Q: The target is the Ribonuclease P protein component from Sphingobacterium, possibly one domain of it, and the binder is a nanobody. Each chain is numbered sequentially as shown.
Target: MQMNTFKKEERLCSVRLIQSLFHSGSSFVVYPFRVVYRFEKRDVGAAQVLISVSKRRFKLAVTRNSIKRRLREAYRLEKGAKLLPFLDERKWYLAFAIQYIGKQEEAVLSTLREKMITVFKKLQHESDRMDQHLSD
Starting nanobody, the first template: QVQLQESGGGLVQAGGSLRLSCAASGRTDDDYFMAWFRQTPGKEREFVAAILWDGDKTLYADSVKGRLTISRGNAKNTVSLQMNVLKPDDTAVYYCAALVLIGTPLLTYWGQGTQVTVSS

In silico complex, binder last:
Amino acid sequence: MQMNTFKKEERLCSVRLIQSLFHSGSSFVVYPFRVVYRFEKRDVGAAQVLISVSKRRFKLAVTRNSIKRRLREAYRLEKGAKLLPFLDERKWYLAFAIQYIGKQEEAVLSTLREKMITVFKKLQHESDRMDQHLSD
Amino acid sequence: QVQLQESGGGLVQAGGSLRLSCAASGRTDDDYFMAWFRQTPGKEREFVAAILWDGDKTLYADSVKGRLTISRGNAKNTVSLQMNVLKPDDTAVYYCAALVLIGTPLLTYWGQGTQVTVSS
């Protein structure tokens, strides 16, 4: 039995994610998130995510870890219904990073979940635009 | 506009160590993902290591885990790659890269590279 089963998927945030972003990533803002992403076509839909909070913006480690935990929870709670089915239907591999750019007091789980759904909708819109260009 | 300058490359015997540095200049008040890549002649650039937001998360290629360490340098807007137990297979031009996380489209900046040669 794997000792850190739930953290295993976060540790698979991969060299491929970073390479993809460095070569041709795109970005947008849905406050309080800045999202950097890249889509690739694959046989099976999948996502890898990096969640980060800047040391420059938040000096205390306890603060950064609290915000990261809430962001990870918001992602976990919404990805199954609002992200992964569309990725699988369209055969997209999604590599993306989420940077928190809001204030500490704004990092409330219910708000983060709502805004995460908005992020997923915008990602879907961007992927639909890309499909139209690729089918040309 | 960001300019990247690598330093610290050179010739070293197998089993030896080197420390590479990369300094970013120009527009330096933005958040960056910083990374090291390497390239041997006739091959594509290979990912080596990345550091996200001031050392919050580091990632390594399997081929270098346990031997190479990426870190933020003491000077502002610098990143370092500590290279230990070097092998001839580590011989390559090492490039520093910065991904600026502000704006659309994203901009990736590359240094000119520094040669690392590991003799057997």
The structures and the verdicts on binding are all computed predictions, and no experiment stands behind them. What happens with p.Leu101Arg and p.Thr108Ser, both in CDR3?

A: Predicted binding is stronger, and this mutant becomes the template. Locally, contacts shrink: Leu101's backbone hydrogen bond to the target's Arg34 goes, Arg101 only grazes the target's Ser27, and Ser108 touches Phe22 lightly where Thr108 had hydrogen-bonded to its backbone. The gains lie elsewhere. The binder's Asp30 forms a salt bridge with the target's Arg34, Trp53 reaches Ile98, and Asp54 hydrogen-bonds to Ser54. The pair can't be separated, and the local contacts don't explain the gain.

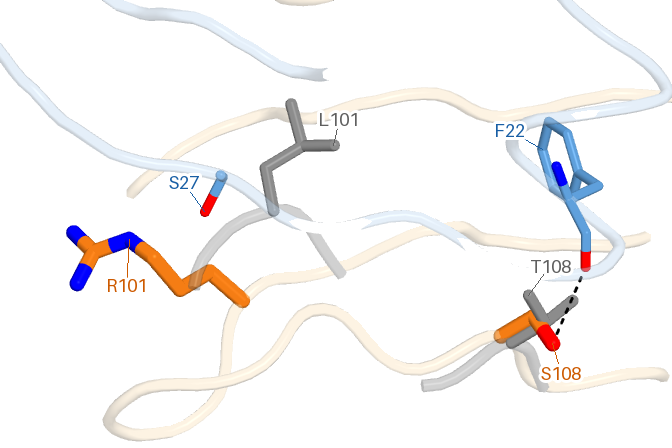
p.Leu101Arg and p.Thr108Ser with the target's Phe22 and Ser27; old side chains are gray, new ones orange and target residues blue, with the old binder laid onto the new pose. Here and below, any dashes link polar atoms that lie close in one sampled model; a bond that most other predictions lack is treated as absent in the text.

Q: On that template, what about p.Trp53Met and p.Asp56Gln in CDR2 with p.Ser108Phe in CDR3?

A: The modelled interface deteriorates badly, so the template stays. Trp53 lies against the target's Ser52, Ala97, Ile98 and Gln99, while Asp56 forms salt bridges with Arg64 and Lys68. The model settles on no reliable pose for the mutant, so its new contacts can't be read. Glutamine's lack of charge probably costs those salt bridges, but the three substitutions aren't told apart.

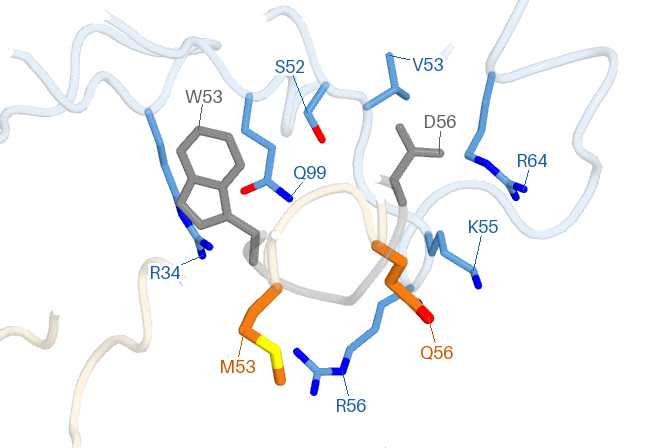
p.Trp53Met and p.Asp56Gln, the mutant laid onto the earlier design's pose, with the target's Arg34, Ser52, Val53, Lys55, Arg56, Arg64 and Gln99.

Q: And p.Leu99Ile with p.Leu106Thr, both in CDR3?

A: This pair is expected to hurt a great deal, and the template is kept. Ile99 still rests against the target's Leu21 and Phe22, as Leu99 does. Thr106 hydrogen-bonds to Ser27 and to the backbone of Gly25, but loses Leu106's contact with Val36. Asp30's salt bridge with Arg34 also disappears. A smaller, more polar side chain at 106 may fill the greasy part of this site less well, though the pair is tested only together.

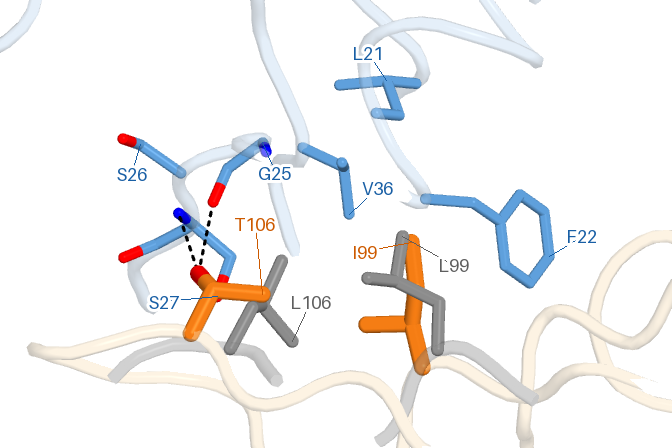
p.Leu99Ile and p.Leu106Thr with the target's Leu21, Phe22, Gly25, Ser26, Ser27 and Val36.

Q: Next, p.Asp30Ala in CDR1, p.Asp54Pro in CDR2 and p.Leu99Tyr in CDR3?

A: Predicted affinity is much lower; the template doesn't change. Before the substitutions, Asp30 pairs with the target's Arg34, Asp54 hydrogen-bonds to Ser54 and to the backbones of Lys55 and Arg56, and Leu99 covers Leu21 and Phe22. No dependable pose emerges afterwards. Alanine and proline can't replace the aspartates' charge, a likely part of the loss, but blame can't be divided among the three.

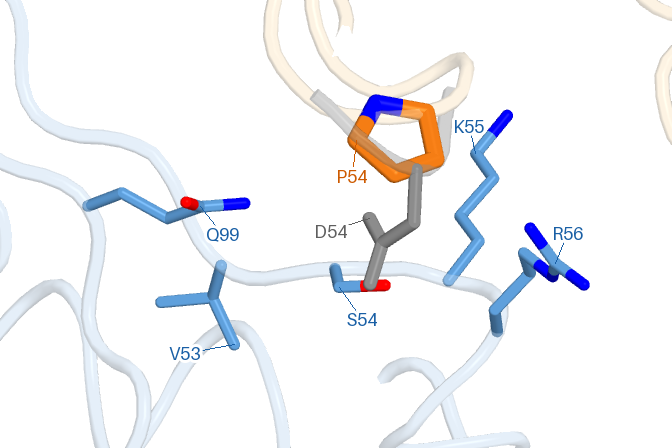
p.Asp54Pro with the target's Val53, Ser54, Lys55, Arg56 and Gln99.

Q: What do p.Asp31Ser in CDR1, p.Gly55Phe in CDR2 and p.Leu106Ala in CDR3 do together?

A: Together they weaken predicted binding severely, and the template stands. Asp31 has a salt bridge with the target's Arg56, Gly55 makes only light contact with Lys55, and Leu106 nestles among Gly25, Ser26, Ser27 and Val36. The mutant's pose is too uncertain to interpret. Alanine offers less greasy surface than leucine, which may matter, but so may either of the other changes.

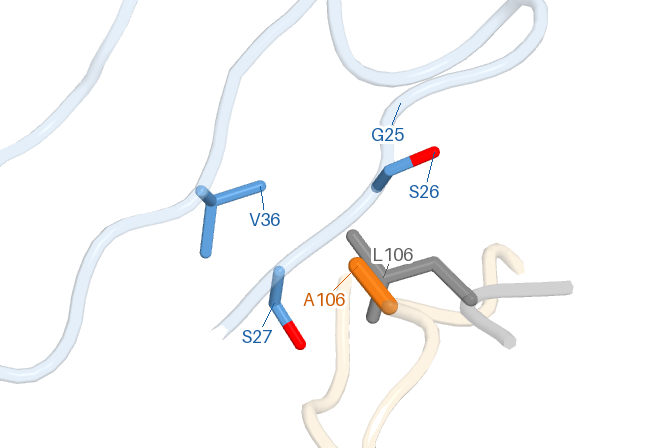
p.Leu106Ala with the target's Gly25, Ser26, Ser27 and Val36.

Q: Two CDR1 substitutions now: p.Asp30Glu and p.Phe33Tyr?

A: The modelled interface is far worse, so neither is carried forward. Asp30 bridges to the target's Arg34, a role glutamate's equal charge could in principle fill. Phe33 sits against Ile18, Leu21, Phe22 and Val36, a mostly greasy patch where tyrosine's added hydroxyl may be unwelcome. The mutant has no trustworthy pose to check this against, and the pair leaves the cause open.

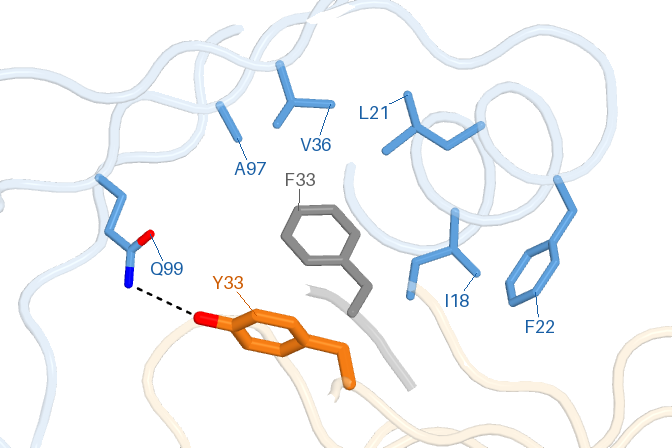
p.Phe33Tyr with the target's Ile18, Leu21, Phe22, Val36, Ala97 and Gln99.

Q: What if p.Asp56Ser, in CDR2, is made alone?

A: That single substitution is expected to hurt badly, and the template remains. Asp56 forms salt bridges with the target's Arg64 and Lys68 and touches Val53 and Lys55; Ser56 keeps only Lys55. Asp31's salt bridge with Arg56 is lost as well, despite new contacts such as Tyr32 with Arg34. The likeliest reason is the missing negative charge beside a basic stretch of the target.

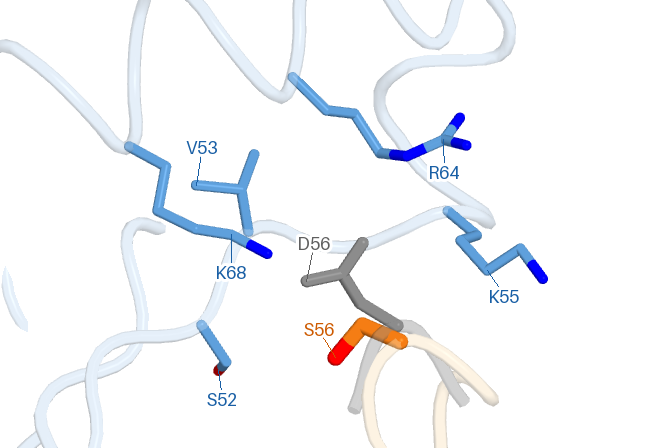
p.Asp56Ser with the target's Ser52, Val53, Lys55, Arg64 and Lys68.

Q: And p.Leu106Gln alone, in CDR3?

A: Predicted binding is weaker, plainly though not drastically, and the template holds. Leu106 covers the target's Gly25, Ser26, Ser27 and Val36, whereas Gln106 finds no lasting partner. The whole pose shifts: Asp30 and Asp31 lose their salt bridges with Arg34 and Arg56, while Asp54 gains one with Lys68. Glutamine's polarity probably suits this spot less than leucine's greasy side chain.

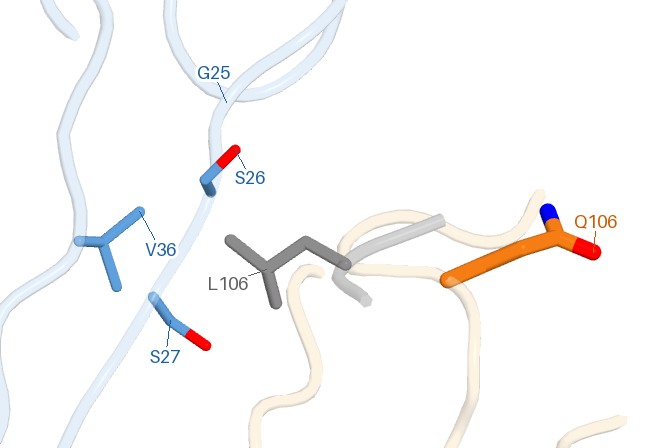
p.Leu106Gln with the target's Gly25, Ser26, Ser27 and Val36.

Q: How does the trio p.Phe33Tyr in CDR1, p.Lys57Glu in CDR2 and p.Ser108Thr in CDR3 fare?

A: Much worse in the predictions; the template is unchanged. Two of the new residues do gain contacts: Glu57 forms a salt bridge with the target's Lys68, and Thr108 hydrogen-bonds to the backbone of Phe22. Tyr33, however, keeps Ile18 and Phe22 but loses Leu21 and Val36. Asp30 and Asp31 also lose their salt bridges, and the binder's Arg101 ends up near Arg34, like charge facing like. Local gains evidently don't guarantee a better whole, and no single culprit is isolated.

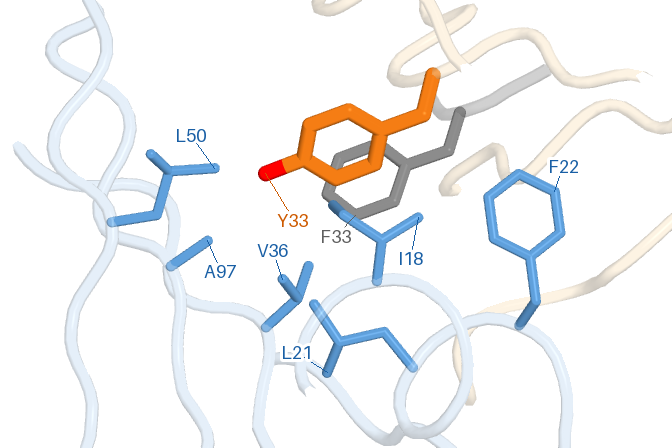
p.Phe33Tyr with the target's Ile18, Leu21, Phe22, Val36, Leu50 and Ala97.

Q: Consider p.Asp31Gln by itself, in CDR1.

A: Predicted affinity is higher, and this mutant is the new template. That is surprising from the contacts, since Asp31's salt bridge with the target's Arg56 is lost and Gln31 has no steady partner. Elsewhere, Trp53 gains contact with Arg34 and a hydrogen bond to Ser52 but leaves Ile98, while Asp56 hydrogen-bonds to the backbone of Lys55. These mixed changes don't clearly account for the improvement.

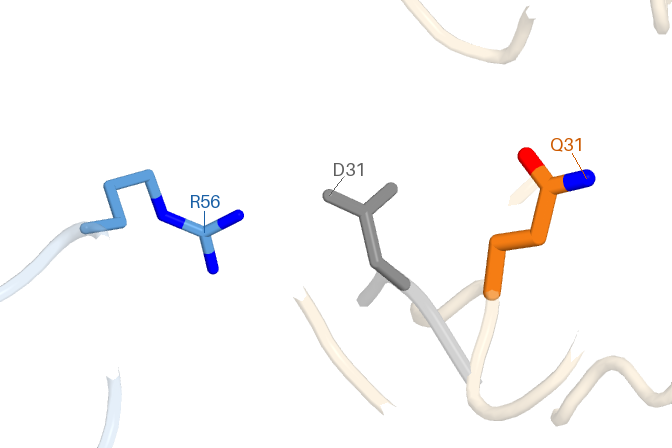
p.Asp31Gln with the target's Arg56.

Q: On the new template, what does p.Leu99Arg in CDR3 do?

A: It is expected to hurt severely, so the template stays. Leu99 lies against the target's Leu21 and Phe22. Arg99 hydrogen-bonds to Leu21's backbone and touches Phe22 and Ser24, yet Trp53 loses its hydrogen bond to Ser52 and Leu106 its contact with Gly25. A likely reason is that a charged side chain is poorly matched to a greasy patch.

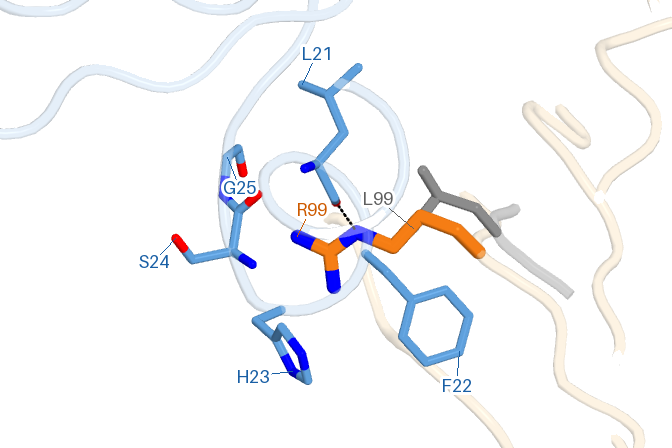
p.Leu99Arg with the target's Leu21, Phe22, His23, Ser24 and Gly25.

Q: Then p.Tyr32Ile and p.Phe33Ala in CDR1, with p.Asp56Gly in CDR2?

A: The modelled interface collapses in quality, and the template is retained. Tyr32 touches the target's Ser27, Arg34 and Val36; Phe33 covers Ile18, Leu21, Phe22 and Val36; Asp56 hydrogen-bonds to Ser52, Gln99 and the backbone of Lys55. With no reliable pose for the mutant, the replacements can't be followed. All three remove side-chain bulk or polar groups, a plausible cause that can't be pinned to one position.

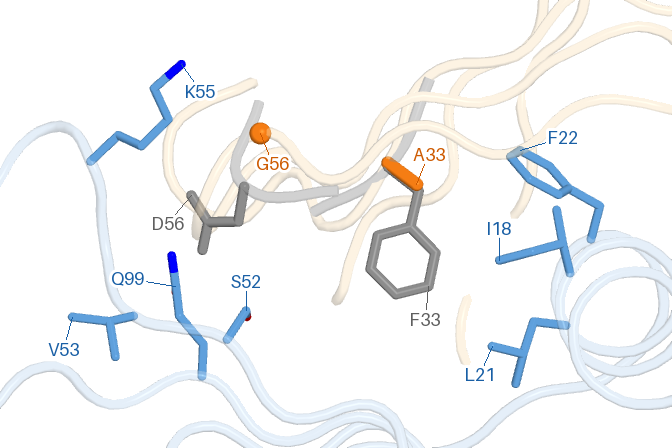
p.Phe33Ala and p.Asp56Gly, the mutant laid onto the earlier design's pose, with the target's Ile18, Leu21, Phe22, Ser52, Val53, Lys55 and Gln99.

Q: And p.Tyr32Trp in CDR1 with p.Leu52Asp in CDR2?

A: Predicted binding is far weaker, and the template is untouched. Tyr32 contacts the target's Ser27, Arg34 and Val36, and Leu52 sits against Ile18. Aspartate's charge is probably a poor partner for that isoleucine, but the larger Trp32 could contribute too, and the mutant's pose is unresolved.

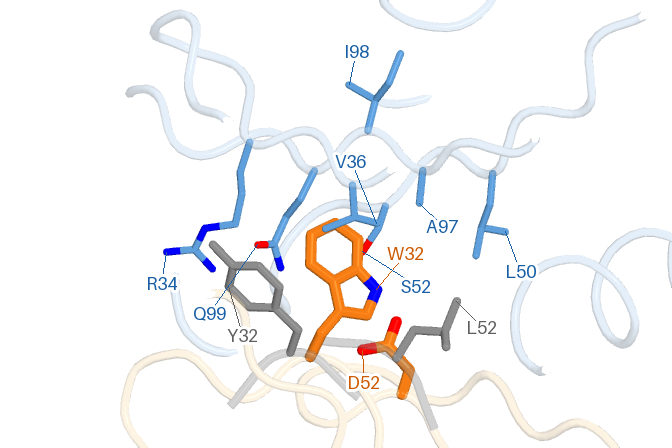
p.Tyr32Trp and p.Leu52Asp with the target's Arg34, Val36, Leu50, Ser52, Ala97, Ile98 and Gln99.

Q: What about p.Asp30Glu and p.Ala35Tyr in CDR1, plus p.Leu52Ile in CDR2?

A: The modelled interface improves, and the mutant takes over as template. Glu30 keeps the salt bridge with the target's Arg34, and Ile52 keeps the contact with Ile18. Tyr35 does more than Ala35, which touches only Phe22: it reaches Ile18 and Phe22 and hydrogen-bonds to Ile18's backbone. Against that, Phe33 loses Phe22 and Trp53 its hydrogen bond to Ser52. Tyr35's extra reach may help, but the trio alone doesn't prove it.

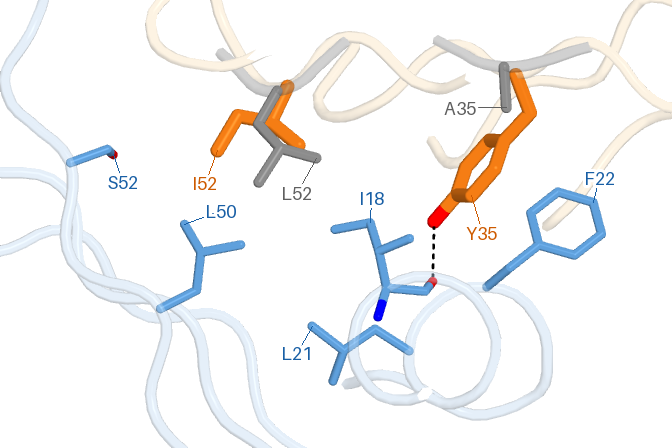
p.Ala35Tyr and p.Leu52Ile with the target's Ile18, Leu21, Phe22, Leu50 and Ser52.

Q: So what does p.Tyr35Ala do when it alone is reversed?

A: Predicted affinity is lower, a plain loss, so Tyr35 stays in the template. Ala35 retains Phe22 but gives up Ile18 and the hydrogen bond to its backbone. Asp56 gains a salt bridge with the target's Arg64, which evidently doesn't compensate. With glutamate at 30 and isoleucine at 52 held fixed, this isolates a predicted benefit from Tyr35, probably through its larger aromatic surface and hydrogen bond.

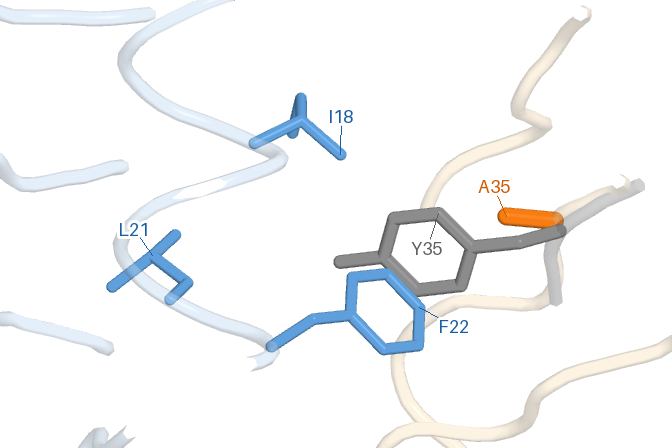
p.Tyr35Ala with the target's Ile18, Leu21 and Phe22.

Q: And p.Phe33Tyr alone, in CDR1, on this template?

A: It is expected to hurt badly, and the template stays as it is. Phe33 rests against the target's Ile18, Leu21 and Val36; Tyr33 swaps all three for Phe22. The pose shifts, and Tyr35 loses its contacts with Ile18 and Phe22 along with its hydrogen bond. Here the substitution stands alone, so the predicted loss follows from it, perhaps because the added hydroxyl fits poorly among greasy neighbours.

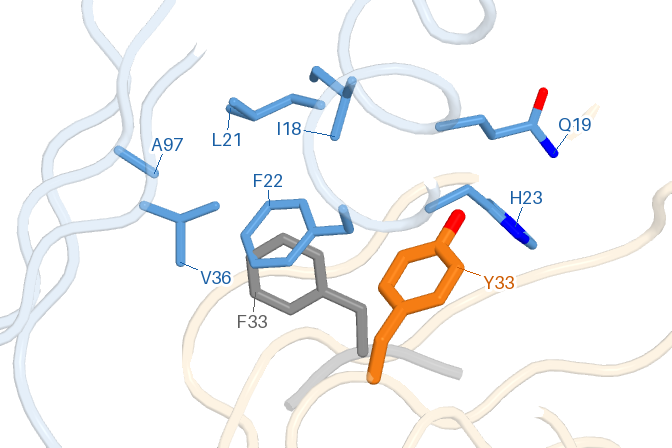
p.Phe33Tyr with the target's Ile18, Gln19, Leu21, Phe22, His23, Val36 and Ala97.

Q: Which design is best overall?

A: The template carrying Glu30, Gln31, Tyr35, Ile52, Arg101 and Ser108. Its predicted binding is far stronger than the starting nanobody's.
Best design: QVQLQESGGGLVQAGGSLRLSCAASGRTDEQYFMYWFRQTPGKEREFVAAIIWDGDKTLYADSVKGRLTISRGNAKNTVSLQMNVLKPDDTAVYYCAALVRIGTPLLSYWGQGTQVTVSS

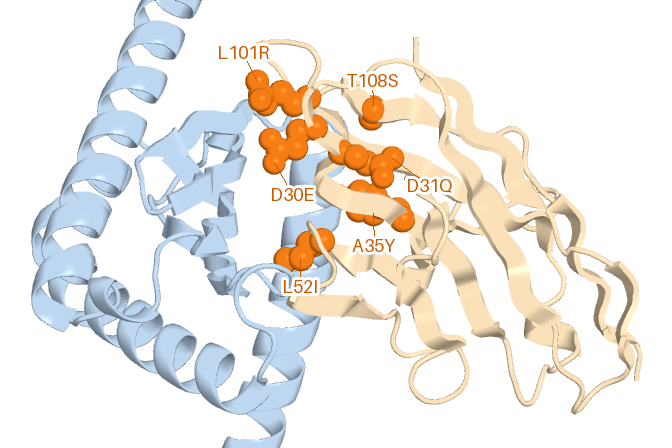
The whole complex, with the target in pale blue, the binder in pale orange, and side chains that differ from the start as orange spheres.

Q: What, then, does this target want from a binder?

A: The predictions favor greasy side chains against the target's Ile18, Leu21, Phe22 and Val36. Phe33 is the clearest case: tyrosine there does badly alone and in both combinations. Leucine is favored at 99, where arginine alone fails, and at 106, where glutamine alone is worse; other replacements at both lose only in company. Tyr35 is supported by its own reversal. Position 52 appears to accept leucine or isoleucine, while aspartate falls in a losing pair.

Acidic side chains suit the target's basic and polar rim. Asp56 is best kept, since serine alone is costly. Asp54 and an acid at 30 look useful for contacts around Ser54 to Arg56 and with Arg34, though their losses come only in groups. The same doubt applies to keeping Trp53 and Tyr32. Not every salt bridge matters equally: Gln31 is predicted to beat Asp31.

Serine at 108 and arginine at 101 arrive together, so their separate value is unknown. What to avoid is polarity or charge in the greasy patch, loss of the acid at 56, and trust in one new contact when the rest of the interface shifts.